# Mutating a minibinder against a neuroglobin-like protein

The target was a neuroglobin-like protein from Comatulida, or possibly one domain of it.

Target sequence: MTLPTPEEKNLVQTSWKCLVDRDALGSTGVCMFSRLFTQHPEFLGLFPFGDLGLPMEELKIHSKFVYHANSVIKMVGVAVNGLDDVAPMAKKLESLGKRHKKYKAKPEYFEAVGEALIFALCEAVGETFDEKHKAAWGVVFAVVVATMKKGLQSAN

Starting binder sequence: QSQAQRYTAVIINRMADHEISDDLEEGAEAVQETLISHFRLAERGDEDAKLALRIVLRDFLGFSEEELDEALRNPDKLLGSFPEFKKYLLQN

This is the structural model for those sequences.
Amino acid sequence: MTLPTPEEKNLVQTSWKCLVDRDALGSTGVCMFSRLFTQHPEFLGLFPFGDLGLPMEELKIHSKFVYHANSVIKMVGVAVNGLDDVAPMAKKLESLGKRHKKYKAKPEYFEAVGEALIFALCEAVGETFDEKHKAAWGVVFAVVVATMKKGLQSAN
Amino acid sequence: QSQAQRYTAVIINRMADHEISDDLEEGAEAVQETLISHFRLAERGDEDAKLALRIVLRDFLGFSEEELDEALRNPDKLLGSFPEFKKYLLQN
Repeated sequence: MTLPTPEEKNLVQTSWKCLVDRDALGSTGVCMFSRLFTQHPEFLGLFPFGDLGLPMEELKIHSKFVYHANSVIKMVGVAVNGLDDVAPMAKKLESLGKRHKKYKAKPEYFEAVGEALIFALCEAVGETFDEKHKAAWGVVFAVVVATMKKGLQSAN
Repeated sequence: QSQAQRYTAVIINRMADHEISDDLEEGAEAVQETLISHFRLAERGDEDAKLALRIVLRDFLGFSEEELDEALRNPDKLLGSFPEFKKYLLQN
């Protein structure tokens, strides 16, 4: 597992602050989930809203879709806000992983979520979100996944 | 439409904060405060707030149509019993 460098932490923290300052976290979360299920409709079944049979335009405004999208983007925020204090952040992410055991997460799901997240960040931040930002977010997201998987496994 | 969607989004955002909260009791209190705020709007005749509350109570707290009607008619009965209302919020 590769830890983020100070430059990578800064790129992640500044792009996140950009979204917070614009009040764009909610819309970014919905964008991420919309992208995820458009690219990977096979993962819809992991969620209660996946059985509704709604087209994406209706699904993305559905209360349960928005709730889960917001929950995921806030979980990302736990990681970003803890980049300078890893031990408490890791403990919280492990606990969240344990509470989300019911999603029956597989490795390919987390990879798809990471790809959708980077897409949504690029859309929300705009032209300043370059290849260095994408790479930095990849490193941070990999730490998040590894930490949450520890929580999922400990709930055996 | 747009305004009911915005109210719904605000309530849902607070519920998502609760979901990731370190202190589930404190998170539940914050959700309650947000719900109270929207019940006050509904009491003043805000139809978008009424619709948002129906969506949230039905989708996340499992309220029947009869329970929804009673909650909108007598919100203080629902919200005044904080330990029991908090129990609804902690069932998630």

Every structure and outcome here was computed rather than measured, each effect coming from a comparison of predicted interfaces.

1. Under I20V, the predicted affinity of the binder hardly moved. I20, in the binder's first helix, had rested against target K74 and L96 and made a backbone hydrogen bond to target K92. Valine kept K74 and L96, added target M75 and lost the hydrogen bond. Both side chains are branched and hydrophobic, which probably explained why either suited this patch. The starting design remained the baseline.

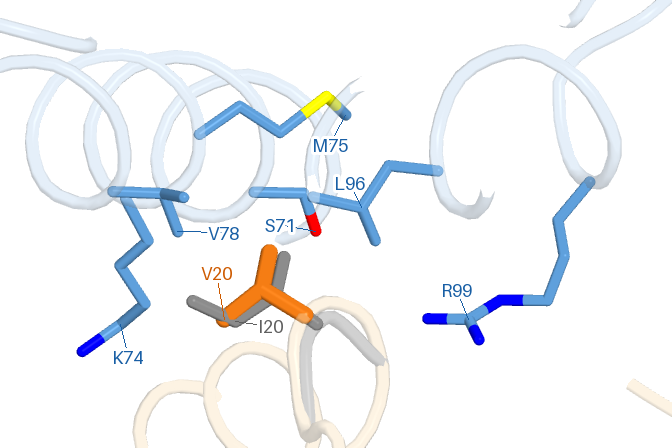
Binder mutation I20V beside target K74, M75 and L96, with the old side chain in gray, the new one in orange and target residues in blue. Each close-up shows one of several predicted models, with close polar atoms joined by dashes; the description keeps to bonds found in a majority of the models.

2. When I12T+D17P+L24V was introduced into the baseline, predicted binding was greatly weakened, and the binder could no longer be placed reliably. Binder I12 had lain against target S63, V66 and Y67, D17 had formed a salt bridge with target K74, and L24 had only grazed target R99. Threonine offers less hydrophobic surface, while proline removes the charge and tends to break a helix. Either could have undermined the first helix's contacts, but the mutations were not separated.

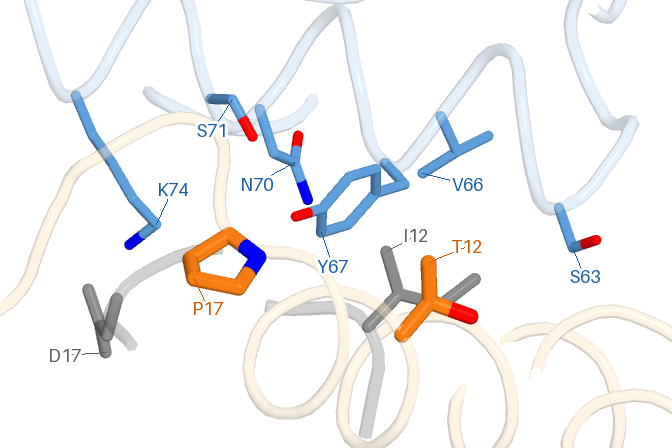
I12T and D17P superimposed on the baseline pose, near target S63, V66, Y67 and K74.

3. The binder with N13S+A16Y+L24M was a much weaker predicted hit than the baseline and had no dependable binding geometry. Binder N13 had hydrogen-bonded to target K74, and A16 had been tucked against target Y67, N70 and K74. A tyrosine ring may not have fitted where a methyl group sat, and serine may have been too short to reach the lysine. The peripheral L24M seemed a less likely cause.

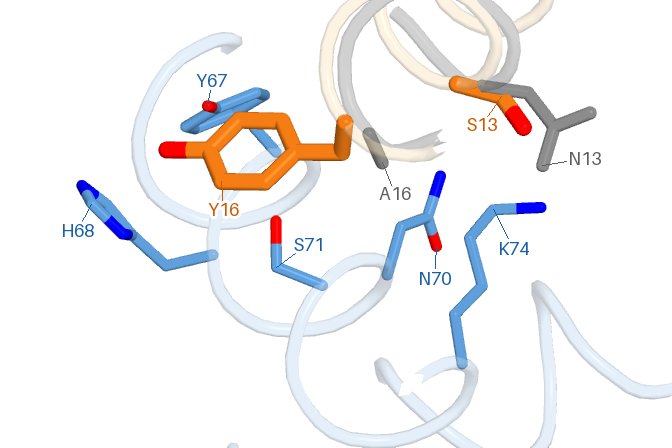
A16Y and N13S superimposed on the baseline pose, near target Y67, N70, S71 and K74.

4. S21K+L24N+D59Y rendered the binder far less potent in the prediction. D59, in the binder's third helix, had hydrogen-bonded to target S63, while loop residue S21 and second-helix residue L24 had both brushed target R99. Tyrosine might have crowded the small polar site, and lysine might have been repelled by the arginine, but there was no trustworthy complex in which to check either idea.

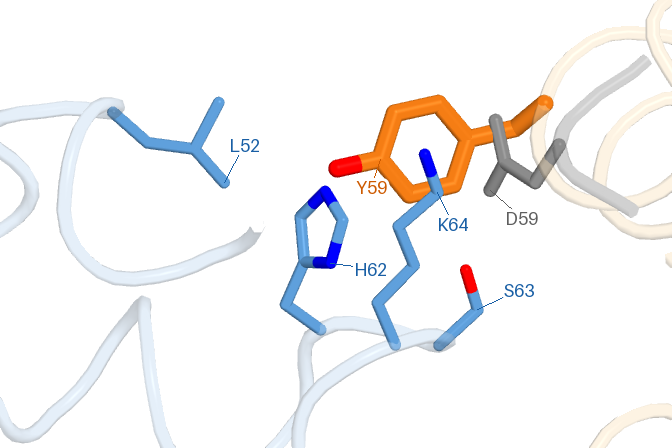
D59Y superimposed on the baseline pose, near target H62, S63 and K64.

5. Computed affinity after D17N+E19P+D59S was sharply reduced, and the binder's position became uncertain. Binder E19 had hydrogen-bonded to target Y67 and H100, leaned on that histidine and made a backbone hydrogen bond to target R99. The step removed its carboxylate along with those facing target K74 and S63, and again put proline in the first helix. Lost polar contacts and a distorted helix were both plausible causes.

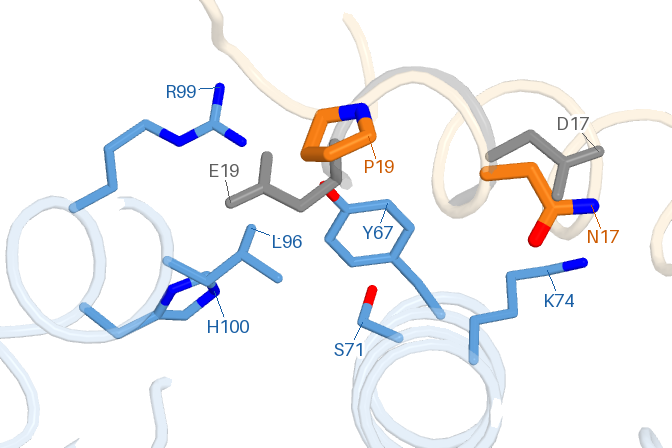
E19P and D17N superimposed on the baseline pose, near target Y67, K74, R99 and H100.

6. The A16L+E19M+S21D variant was expected to bind far more weakly than the baseline, and no convincing complex emerged. Methionine could not have reproduced the side-chain hydrogen bonds from binder E19 to target Y67 and H100. Leucine added bulk at binder position 16, as tyrosine had in step 3. Both results fitted a need for a small residue there, although neither isolated it.

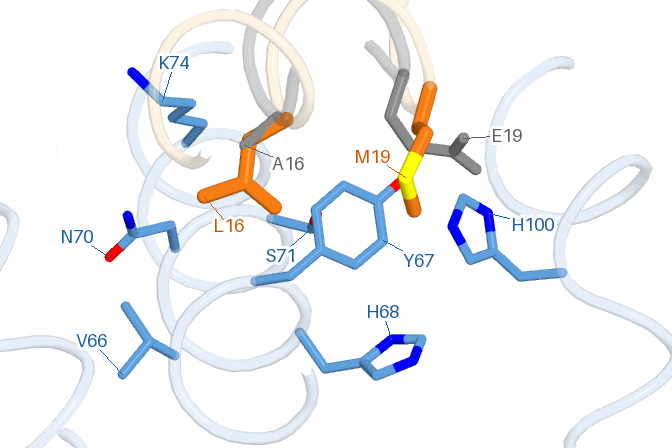
E19M and A16L superimposed on the baseline pose, near target Y67, N70, K74 and H100.

7. Under N13Y, predicted affinity fell steeply. This mutation alone was enough to leave the binder without a well-defined place on the target. The asparagine had made a hydrogen bond to target K74, and the much larger tyrosine presumably lost that bond, obstructed the approach of the first helix, or both. The baseline was still the starting design.

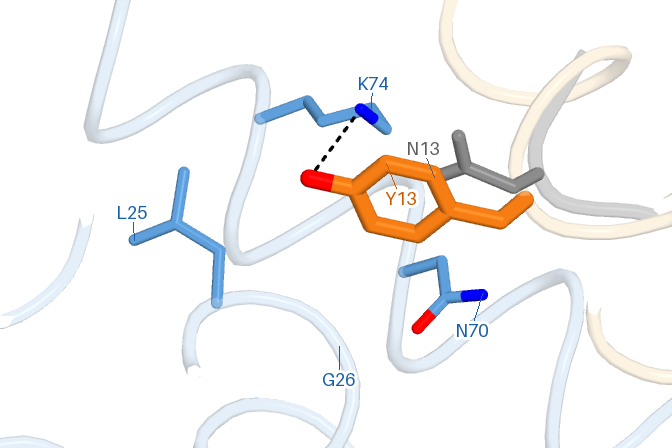
N13Y with target L25, G26, N70 and K74.

8. When E19D was introduced, predicted binding improved, and the variant became the baseline. Binder D19 kept the glutamate's interactions with target H100 and the backbone hydrogen bond to target R99, but now lay against target Y67 and hydrogen-bonded to target S71. Nearby, binder I20 gained contact with target M75, and binder S21 gained a backbone hydrogen bond to R99. Carrying the same charge on a side chain one methylene shorter apparently let this end of the helix settle more snugly.

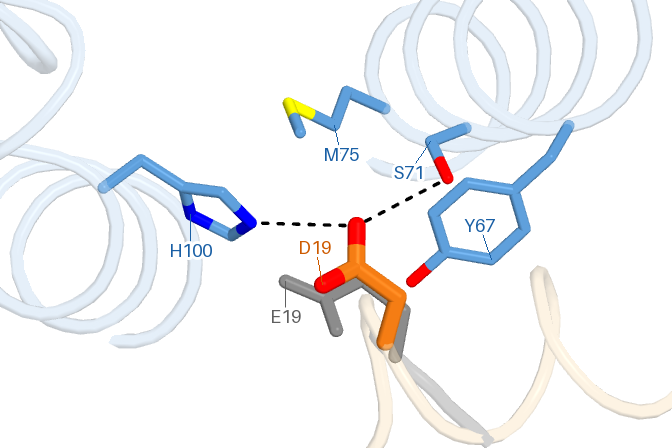
E19D with target Y67, S71, M75 and H100.

9. With L24E, the binder was a far weaker predicted hit than the new baseline, so the mutation was not kept. Binder L24, which by now rested on target R99, gave way to a glutamate that formed a salt bridge with it, and binder D59 gained a backbone hydrogen bond to target K64. These contacts did not explain the drop. An exposed ion pair need not help, however, because both charges must give up water to form it.

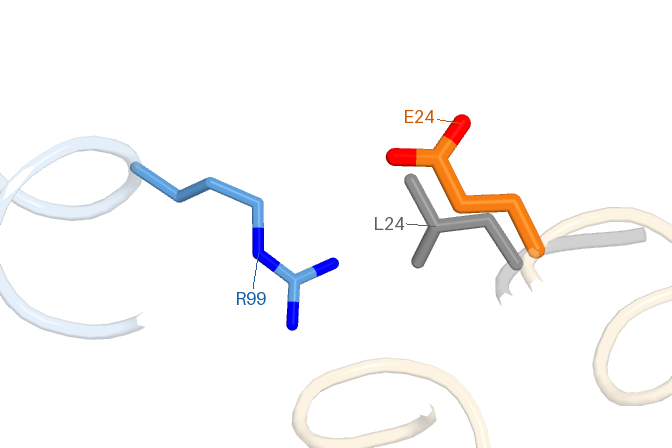
L24E with target R99.

10. S21A left the modelled binder about as potent as before, and the baseline kept its serine. Both serine and alanine at this binder loop position made the backbone hydrogen bond to target R99. The bond evidently did not depend on the serine hydroxyl, which was probably why removing it mattered so little.

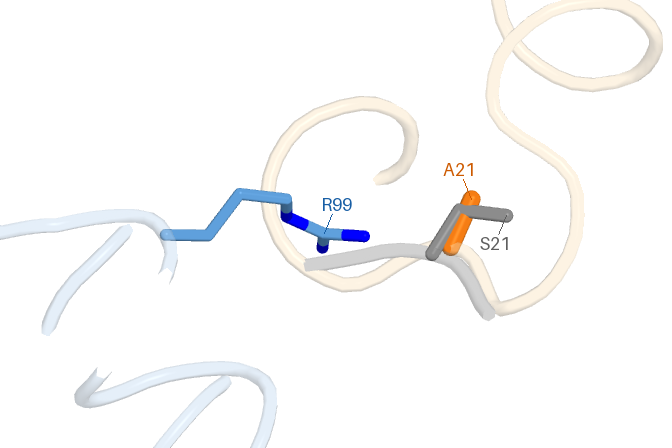
S21A with target R99.

11. Predicted affinity after D17E+L24M+I55F was greatly reduced, with no reliable placement of the binder. Binder D17 had lain against target K74 and paired with its charge, L24 had rested on target R99, and third-helix I55 had scarcely reached target S63. A longer acid might have spoiled the geometry at the lysine, or phenylalanine might have disturbed the binder's own packing. The individual effects remained unresolved.

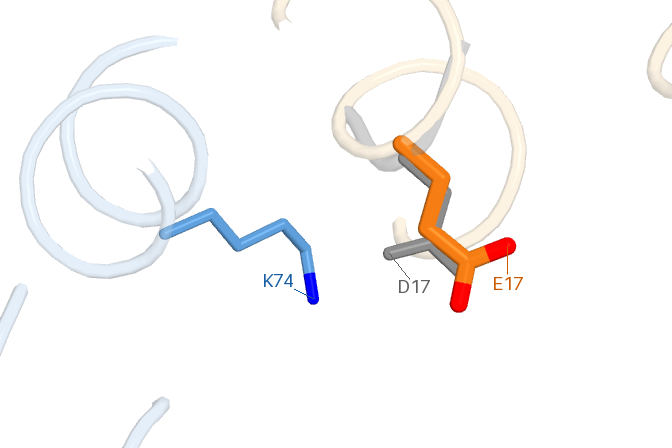
D17E with target K74.

12. The D22A+D59E+N92P variant was predicted to bind much more weakly than the baseline. In the binder's loop, D22 had lain against target K92, which alanine hardly reached. Binder E59 kept the hydrogen bond to target S63 and exchanged packing against target K64 for a backbone hydrogen bond. The binder's terminal P92 skimmed target K102, whereas the asparagine had had no consistent partner. Binder D19 also stopped packing against target H100. Loosening around the end of the first helix was one possible reason for the loss.

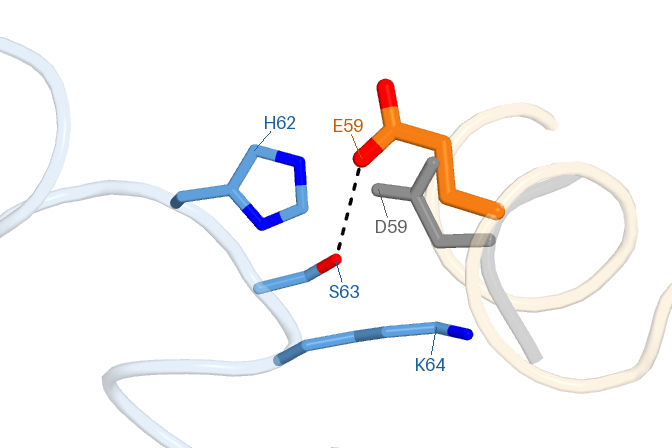
D59E with target H62, S63 and K64.

13. Under H18K+L24E+F63Y, predicted affinity rose substantially, and all three mutations joined E19D in the baseline. Binder E24 both lay against target R99, as leucine had, and formed a salt bridge with it. First-helix K18 only grazed R99, like the histidine before it, and binder loop position 63 had no persistent target contact with either ring. Elsewhere, binder A16 and D19 closed onto target S71, and I20 reached target V78. Binder D19 let go of target H100, and D17 lost its packing against target K74 while keeping the salt bridge. The first helix thus seemed to have reseated. Since L24E alone had been harmful in step 9, the gain apparently required H18K, F63Y or both, perhaps acting indirectly.

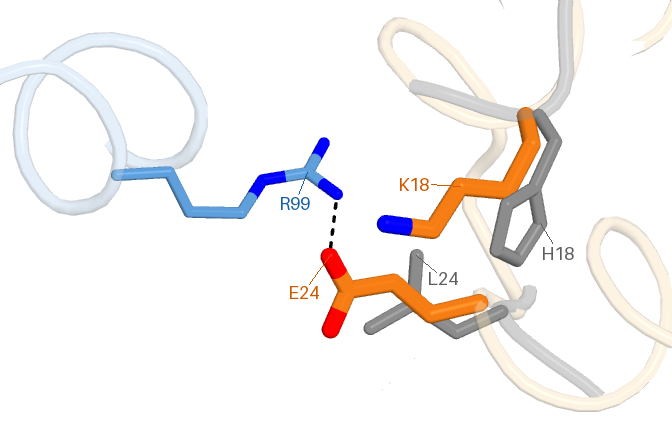
L24E and H18K with target R99.

14. When I12Q+D17N+S21D was introduced into this baseline, computed binding was severely weakened. Binder Q12 hydrogen-bonded to target S63 and still touched V66, but lost the isoleucine's contact with target Y67. Binder N17 met target K74 with a hydrogen bond and packing in place of the salt bridge, and D21 lost the serine's glancing contact with target R99. Binder D19 also stopped packing against target Y67 and S71, as did I20 against target M75. The new hydrogen bonds seemed a poor exchange for hydrophobic contact and charge pairing along the helix.

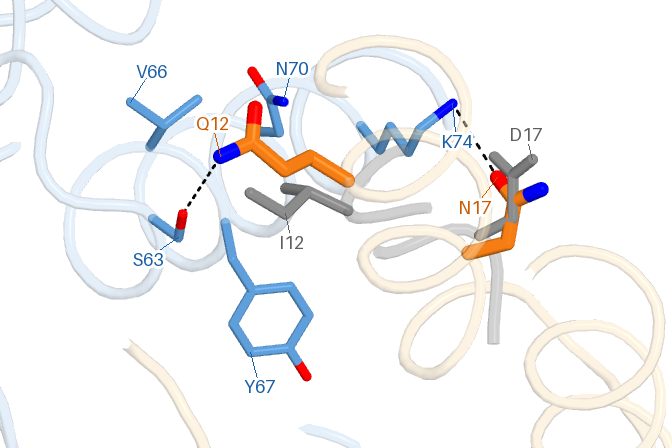
I12Q and D17N with target S63, V66, Y67 and K74.

15. The binder carrying I12T+N13K+D19E was a far weaker predicted hit than the baseline, and its binding mode was unresolved. Threonine reduced the hydrophobic surface offered to target V66 and Y67, and lysine put a positive charge where binder N13 had hydrogen-bonded to target K74. D19E reversed step 8, lengthening a side chain that by now both packed against and hydrogen-bonded to target Y67 and S71. Any of the three could have contributed.

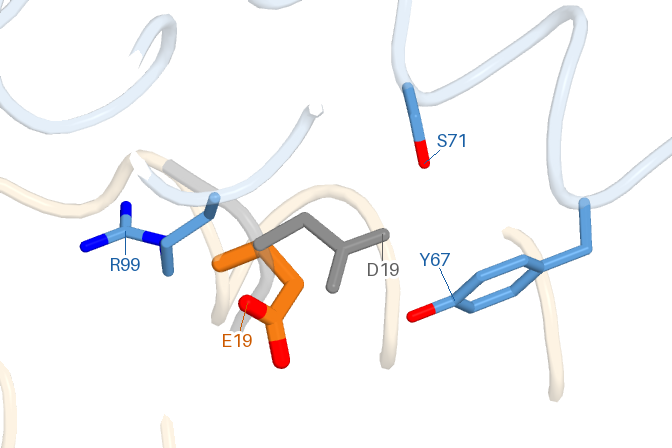
D19E with target Y67, S71 and R99.

16. E24A rendered the binder neither clearly more nor less potent in the prediction, and the baseline kept E24. Alanine gave up the salt bridge and nearly all contact with target R99, while binder D59 gained packing against target K64. Taken with step 9, this suggested that the salt bridge, however attractive it looked, was not the main source of the gain in step 13.

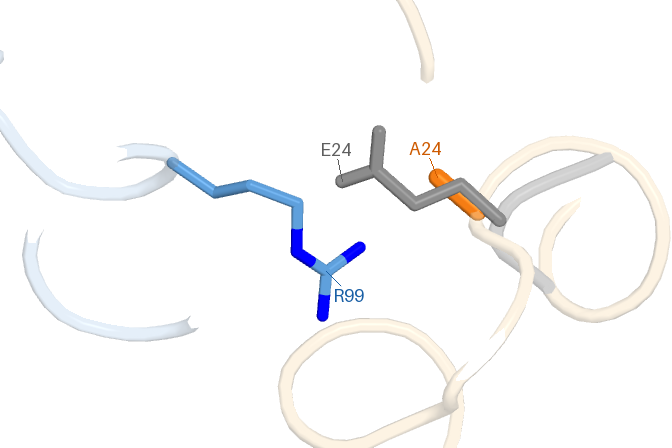
E24A with target R99.

The best design overall came from step 13 and carried H18K+E19D+L24E+F63Y. It was predicted to bind far better than the starting design, through a confidently modelled interface.

Final binder sequence: QSQAQRYTAVIINRMADKDISDDEEEGAEAVQETLISHFRLAERGDEDAKLALRIVLRDFLGYSEEELDEALRNPDKLLGSFPEFKKYLLQN

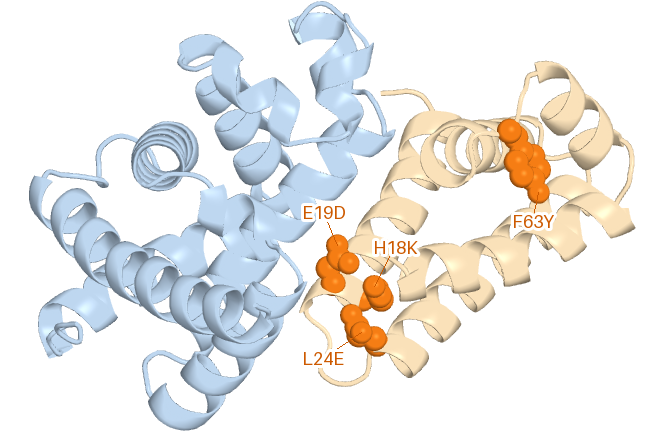
The whole final complex, with the target in pale blue, the binder in pale orange and the side chains that differ from the start as orange spheres.

The predictions favored a binder whose first helix lay closely along target Y67, S71 and K74. On the binder, that meant hydrophobic I12 and M15 against target Y67, a small A16, and a compact polar N13 and acidic D17 facing target K74. Aspartate was preferred to glutamate at position 19, and either isoleucine or valine served at position 20. Binder D22 paired with target K92, while D59 and F60 covered the region around target S63 and K64. Single mutations supported the preferences at 13, 19 and 20. The others rested on combined mutations or, for M15 and F60, on contacts alone.

The predictions disfavored tyrosine at binder position 13 and, less certainly, bulk at 16, polar residues at 12, proline in the first helix and replacement of D17, D22 or D59. Positions 21 and 24 tolerated alanine, and glutamate at 24 was part of an improvement only alongside K18 and Y63. A close fit of the first helix appeared to matter more than an added charge pair with target R99.